The target is a copper chaperone from Bacillota.

Target sequence: MVKTILKIEGMMCGMCESHINAAIRKHFDVKKVKSSHKKGQTVIVSYEKIDTRALKKVIDETGYTLKSVEQSEDE

Starting antibody Fv: VH: QVQLQESGPGLVKPSQTLSLTCSFSGFSHSIKVITDGWIRQPSGKGLEWLAHILETGDTYYNPSLKSRLTISKDTSKNQVSLKITSVTAADTAVYFCAHTIHAPPFRYYWGQGTLVTVSS VL: DIQMTQSTSSLSASVGDRVTITCRASQSIDGYLNWYQQKPGKAVKLLIYYASKLASGVPSRFSGSGSGTDYTLTISSLQQEDFATYFCQQSDSQHLTFGQGTKLEIK

Backbone model:
């Protein structure tokens, strides 16, 4: 299992979370995705590592700003 | 130059299905965080959110009405539709469509509304 | 769902008055609150987002404030065109909820 944490600017509402979650699910094979507009954070759980350049492209297309990506493998 | 126009039947009999269409124009789109939705207002009452649909096709419904609602989008026609099944007099309201960009700079567009009356 | 309450349903004031409209959320919404203006036969207009940010094209006599559960909309000097119904709406949840509205009547 791979855990990916995104720091994202521009989320100002609950619907903003829905847009990011939907964009991630549409473009990547993920087990879970959860966004928090209060934390400016999206947490993704997937079976395999996600390409950070592909993540940046998807987030940039939303109009939100990707600030950082952290990935860790956890058993 | 952004325009939203609701279109509906005006009068619907109880137990029938109410169908609404919103046509929008004046938008130039690349990939965006767009929410299209429906809100209604019974005469002399407050606003009640019904449903919205994302550019991805994901749908969200008011839980109190979810079993009777279907929202859909035809991107080739720039149209968003709502169906409400098994209508009663409680469904009589002005129905508004909305088109919202949920990323900076946020843009909120509402139609002028269309009245639907449920009566025999 | 987060319930929004506008305790005053109707308010009368004169042109030039300072008017305050209040809204309370059933739980903290951390400033994720919008204000709308509704006039008969007109599209609903966004006035304020994120509790205090003025929407594009909205006159500066409109302002918003509040935090936690308690929020206010203020019109600093009421104009004839401000006769309308005002709704708060929480934007914290993806399930939208609105206050019942406050109708502002000009004396």

Nothing here has been measured: the structures and every change in binding are a model's predictions.

The first candidate is VH L54K + VL D92Y, with each chain numbered sequentially. VH Leu54 rests against target Ser18 and His19, while VL Asp92 hydrogen-bonds to target Gly14 and His37 and forms a salt bridge with Lys38. The result is a large predicted loss. The antibody can no longer be placed reliably, so contacts cannot show which replacement is responsible, and the starting design remains the running best.

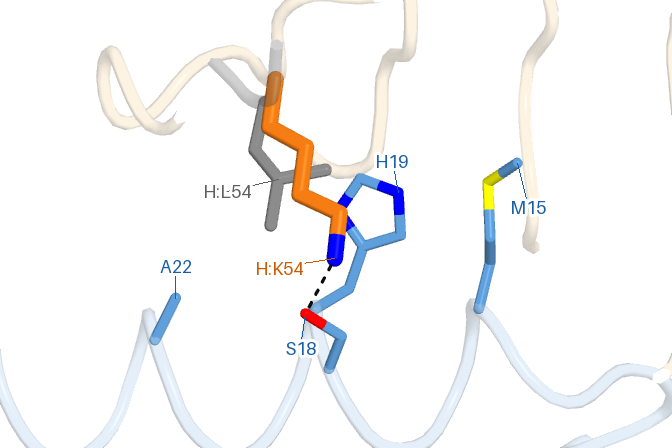
VH L54K, with the old side chain in gray, the new one in orange, and target Met15, Ser18, His19 and Ala22 in blue. Dashes in these pictures mark polar contacts in a single prediction; some don't hold up in repeat predictions, and the text doesn't count them.

VH I31P changes a CDR-H1 residue that has no lasting contact with the target. Predicted affinity is essentially unchanged. Proline makes no steady contact either, which probably explains the tolerance, and the replacement is dropped.

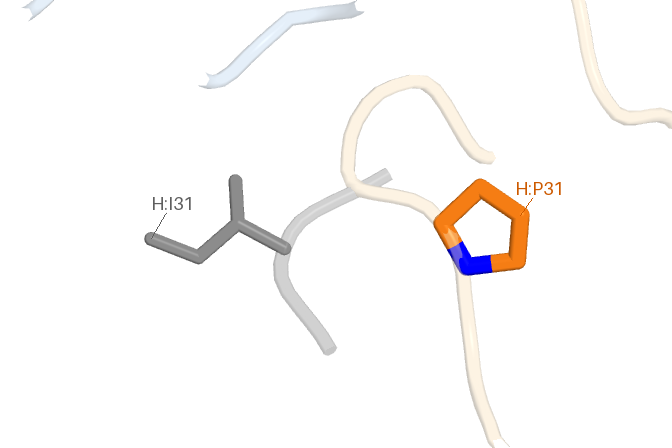
VH I31P, with the old binder overlaid on the new pose and no target residue near enough to draw.

In VH Y60F + H102P, the outgoing Tyr60 touches target Ser18. VH His102 lies against target Cys13, Met15 and His19, and its backbone hydrogen-bonds to Tyr64. The modelled interface improves, making this the running best.

VH Phe60 reaches target Met15 as well as Ser18, and VH Leu54 also gains Met15. VH Pro102 retains only the His19 contact and the backbone bond, and nearby CDR-H3 residues lose some packing. More hydrophobic enclosure of the methionine may explain the gain, though neither replacement can be credited alone.

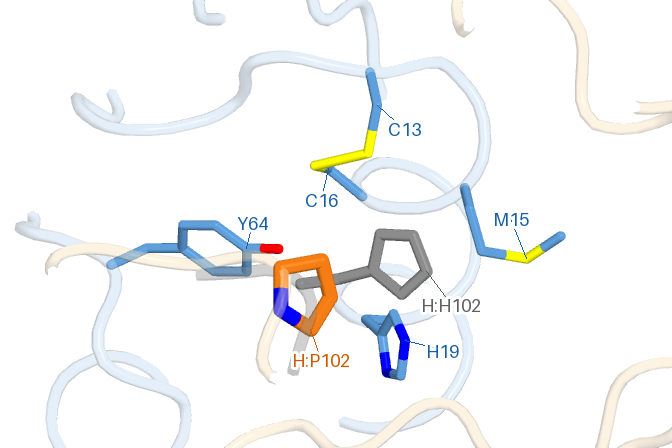
VH H102P beside target Cys13, Met15, Cys16, His19 and Tyr64.

Next comes VH T56D + VL Q94P. VH Thr56 touches target Ala22, while VL Gln94 contacts target Met15 and hydrogen-bonds to Ser18. Predicted affinity increases, and both replacements are carried forward. VH Asp56 only grazes Ala22, VL Pro94 keeps Met15 without the hydrogen bond, and VL Ser91 gains target Cys13. Proline may stiffen the loop beside the methionine, but the two replacements' effects cannot be separated.

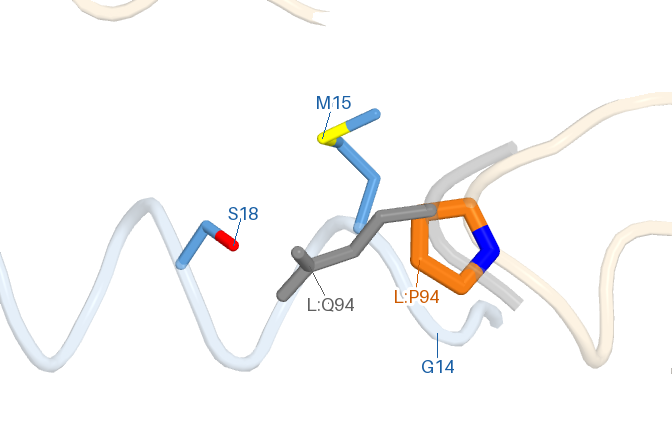
VL Q94P with target Gly14, Met15 and Ser18.

VH E55H replaces a glutamate that hydrogen-bonds to target His19. This candidate is far inferior by the score. The new histidine scarcely reaches His19, and VL Ser91 loses target Cys13. A carboxylate is probably a better partner for the target's imidazole than a second imidazole, and VH Glu55 stays.

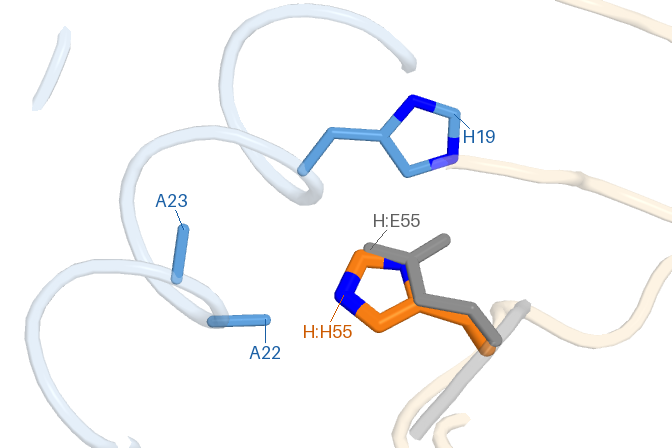
VH E55H near target His19, Ala22 and Ala23.

VH A103V enlarges a CDR-H3 alanine lying against target Gly63 and Tyr64. The prediction hardly moves, so alanine is retained. Valine touches the same pair, while VL Tyr32 trades target Lys38 for Cys13. There seems to be room for the extra methyl groups but little for them to gain.

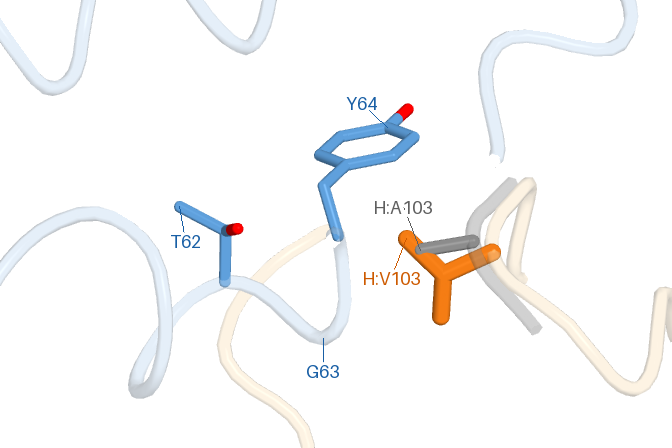
VH A103V against target Thr62, Gly63 and Tyr64.

VH H52L exchanges a histidine that sits against target Met15. The modelled interface deteriorates sharply, and the replacement is discarded. Leucine still meets Met15, but VH Glu55 loses its bond to target His19 and VL Ser91 leaves target Cys13. The flat, polar ring may help position its neighbours in a way that a branched hydrocarbon cannot.

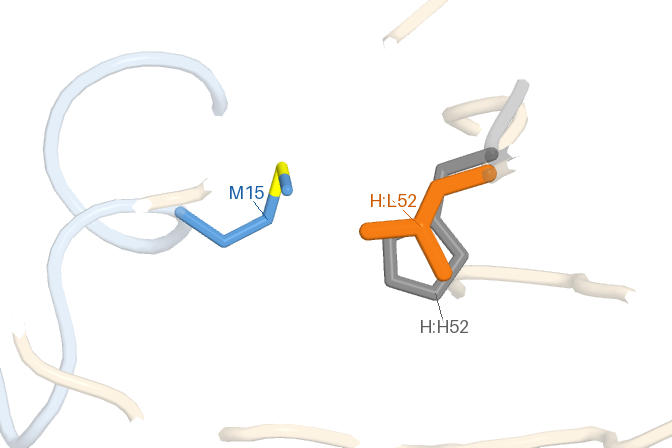
VH H52L next to target Met15.

In VL Y32K, the original tyrosine spans target Met12, His37 and Lys38 and hydrogen-bonds to the His37 backbone. Predicted affinity decreases steeply, so tyrosine stays. Lysine still touches Met12 and bonds to His37, but VL Asp30 loses its salt bridge to Lys38 and VL Asp92 its bond to His37. A positive charge beside the target's lysine plausibly disrupts this polar network.

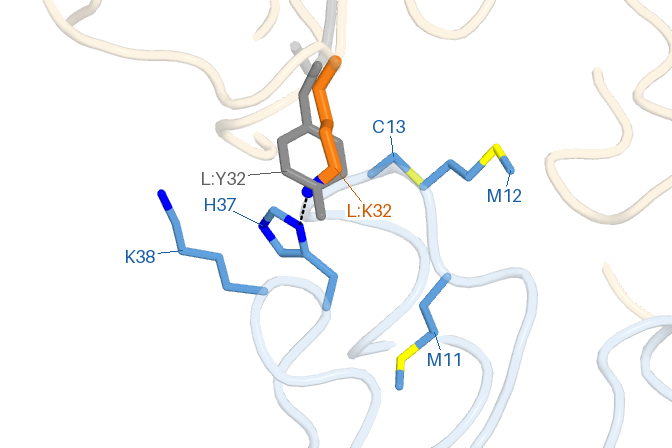
VL Y32K among target Met12, Cys13, His37 and Lys38.

VH F60N puts a small amide in place of the ring covering target Met15 and Ser18. A large predicted loss follows, and phenylalanine is kept. Asparagine only brushes Met15, and VL Pro94 loses that contact too. The methionine appears to need a broad nonpolar surface here.

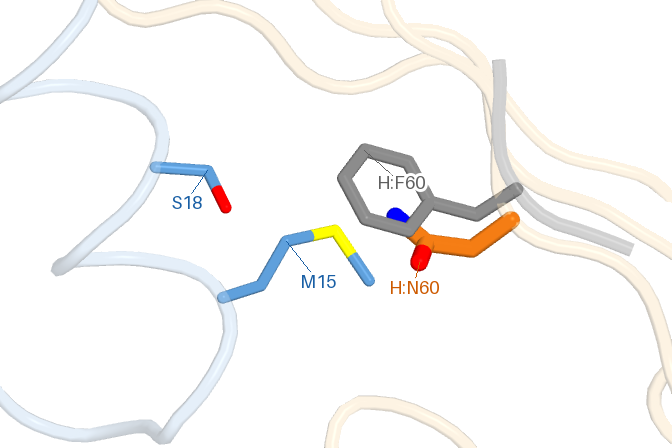
VH F60N with target Met15 and Ser18.

VL P94W alters another neighbour of target Met15. It is inferior by the score and is set aside. Tryptophan also contacts Met15, so the contacts do not explain the loss, although its bulk or the removal of proline's backbone constraint might.

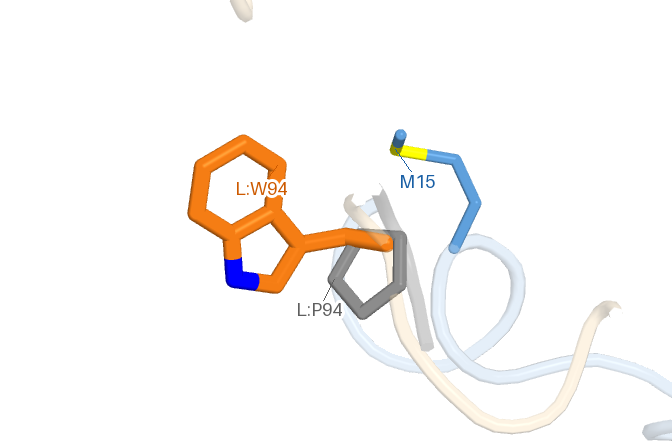
VL P94W beside target Met15.

VH A103V + P104L changes adjacent residues: Ala103 rests on target Gly63 and Tyr64, while Pro104 skims those two and Gly10. The pair comes out about level with the running best and is not adopted. Valine keeps alanine's partners, leucine reaches target Met12, and VL Tyr32 again trades target Lys38 for Cys13. This stretch of loop seems able to accommodate larger side chains without profiting from them.

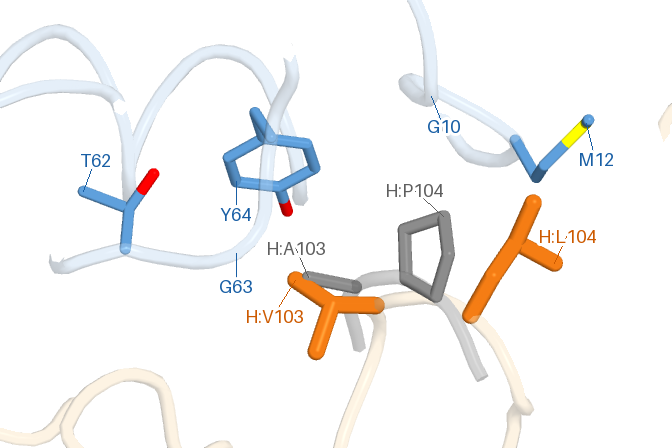
VH A103V + P104L with target Gly10, Met12, Thr62, Gly63 and Tyr64.

VH E55D shortens the acid bonded to target His19 by one methylene. Predicted affinity decreases, and glutamate remains. Aspartate preserves the hydrogen bond, but VL Tyr32 loses target Lys38. The loss is milder than with histidine, suggesting that both the carboxylate and its reach matter.

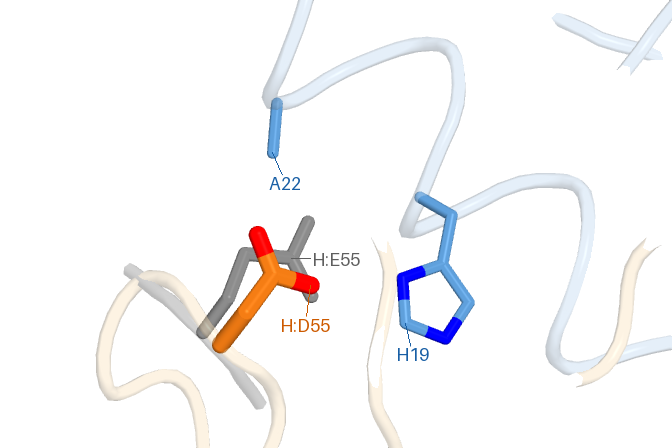
VH E55D near target His19 and Ala22.

VH E55Y swaps the same partner of target His19 for an aromatic residue. The modelled interface deteriorates greatly, leaving the running best unchanged. Tyrosine bonds instead to the backbone of target Ala23 and leans on Lys26. Although VL Asp92 regains its backbone bond to target Gly14, VH Leu54 loses target Met15 and VL Ser91 loses target Cys13. The new contacts apparently cannot make up for the His19 pairing.

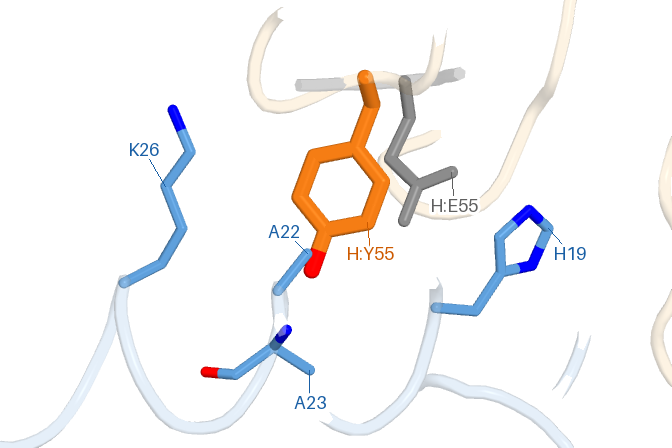
VH E55Y with target His19, Ala22, Ala23 and Lys26.

In VH P104L + VL D30Q, the proline lightly touches target Gly10, Gly63 and Tyr64, and the aspartate forms a salt bridge with target Lys38. The predicted loss is large, and neither replacement is kept. Leucine settles against Gly10, while glutamine touches Lys38 without pairing charges. Since P104L is tolerated alongside A103V, the missing salt bridge is the likelier cause, though D30Q is not tested alone.

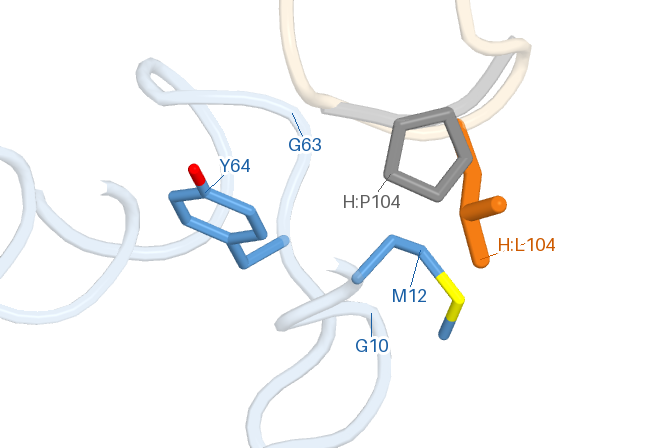
VH P104L beside target Gly10, Met12, Gly63 and Tyr64.

VH Y108E replaces a CDR-H3 tyrosine with no persistent target contact. It is superior by the score and becomes the running best. Glutamate makes no steady contact either. VL Tyr32 shifts from target Lys38 to Cys13, VH Pro102 loses its backbone bond to target Tyr64, and VH Phe106 leaves target Met12. These changes do not explain the gain, which may be an indirect effect of charge or loop shape.

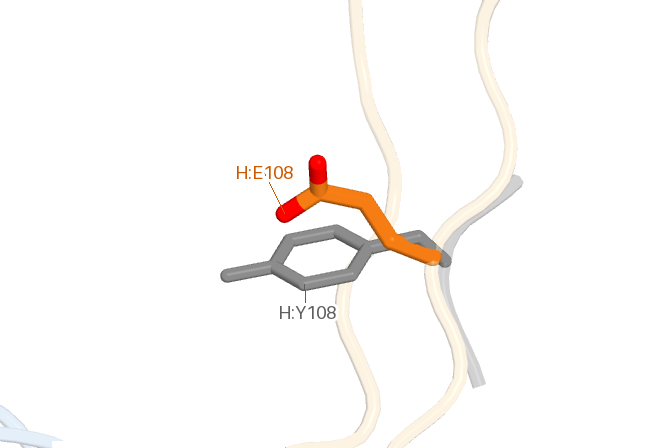
VH Y108E, with no target residue close enough to show.

On this background, VH A103V again replaces the alanine touching target Gly63 and Tyr64. Predicted affinity holds steady, and alanine stays. Valine keeps both contacts, and VH Pro102 recovers its bond to Tyr64 as VH Pro104 loses contact with that residue, perhaps an even exchange.

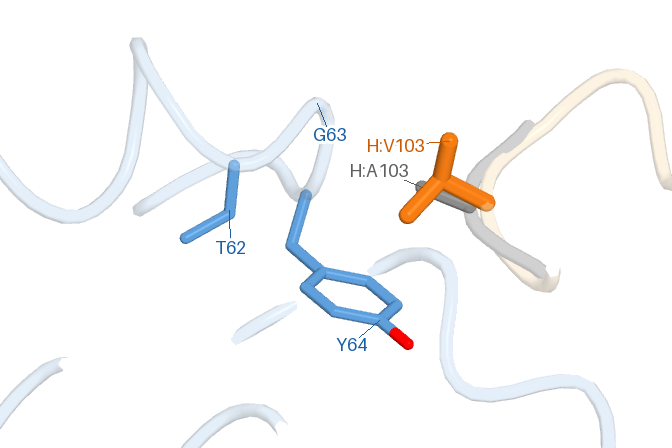
VH A103V alongside target Thr62, Gly63 and Tyr64.

The overall best carries VH T56D + Y60F + H102P + Y108E and VL Q94P, a large predicted gain over the start, with a confidently modelled interface.

Final design: VH: QVQLQESGPGLVKPSQTLSLTCSFSGFSHSIKVITDGWIRQPSGKGLEWLAHILEDGDTFYNPSLKSRLTISKDTSKNQVSLKITSVTAADTAVYFCAHTIPAPPFREYWGQGTLVTVSS VL: DIQMTQSTSSLSASVGDRVTITCRASQSIDGYLNWYQQKPGKAVKLLIYYASKLASGVPSRFSGSGSGTDYTLTISSLQQEDFATYFCQQSDSPHLTFGQGTKLEIK

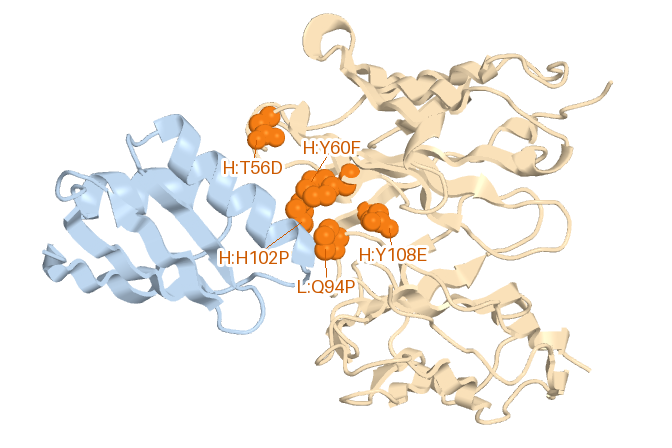
The whole final complex, with the target in pale blue, the binder in pale orange, and side chains that differ from the start as orange spheres.

Against this target, the predictions favor a snug, largely nonpolar enclosure of Met15, built from VH His52, Leu54 and Phe60 and VL Pro94. Target His19 is best served by a full-length glutamate at VH 55, with a hydrogen bond from VH Thr35 and packing from VH Val33 and Pro102. Around target Met12, His37 and Lys38, they favor the aromatic VL Tyr32 together with the acidic VL Asp30 and Asp92. Glutamate is also preferred to tyrosine at VH 108, for reasons the contacts leave open.

Extra bulk at VH 103 and 104 brings no predicted benefit. The changes to avoid are shortening or replacing the acid at VH 55, leucine at VH 52, a small polar residue at VH 60, tryptophan at VL 94, and adding positive charge, or probably removing negative charge, beside target Lys38.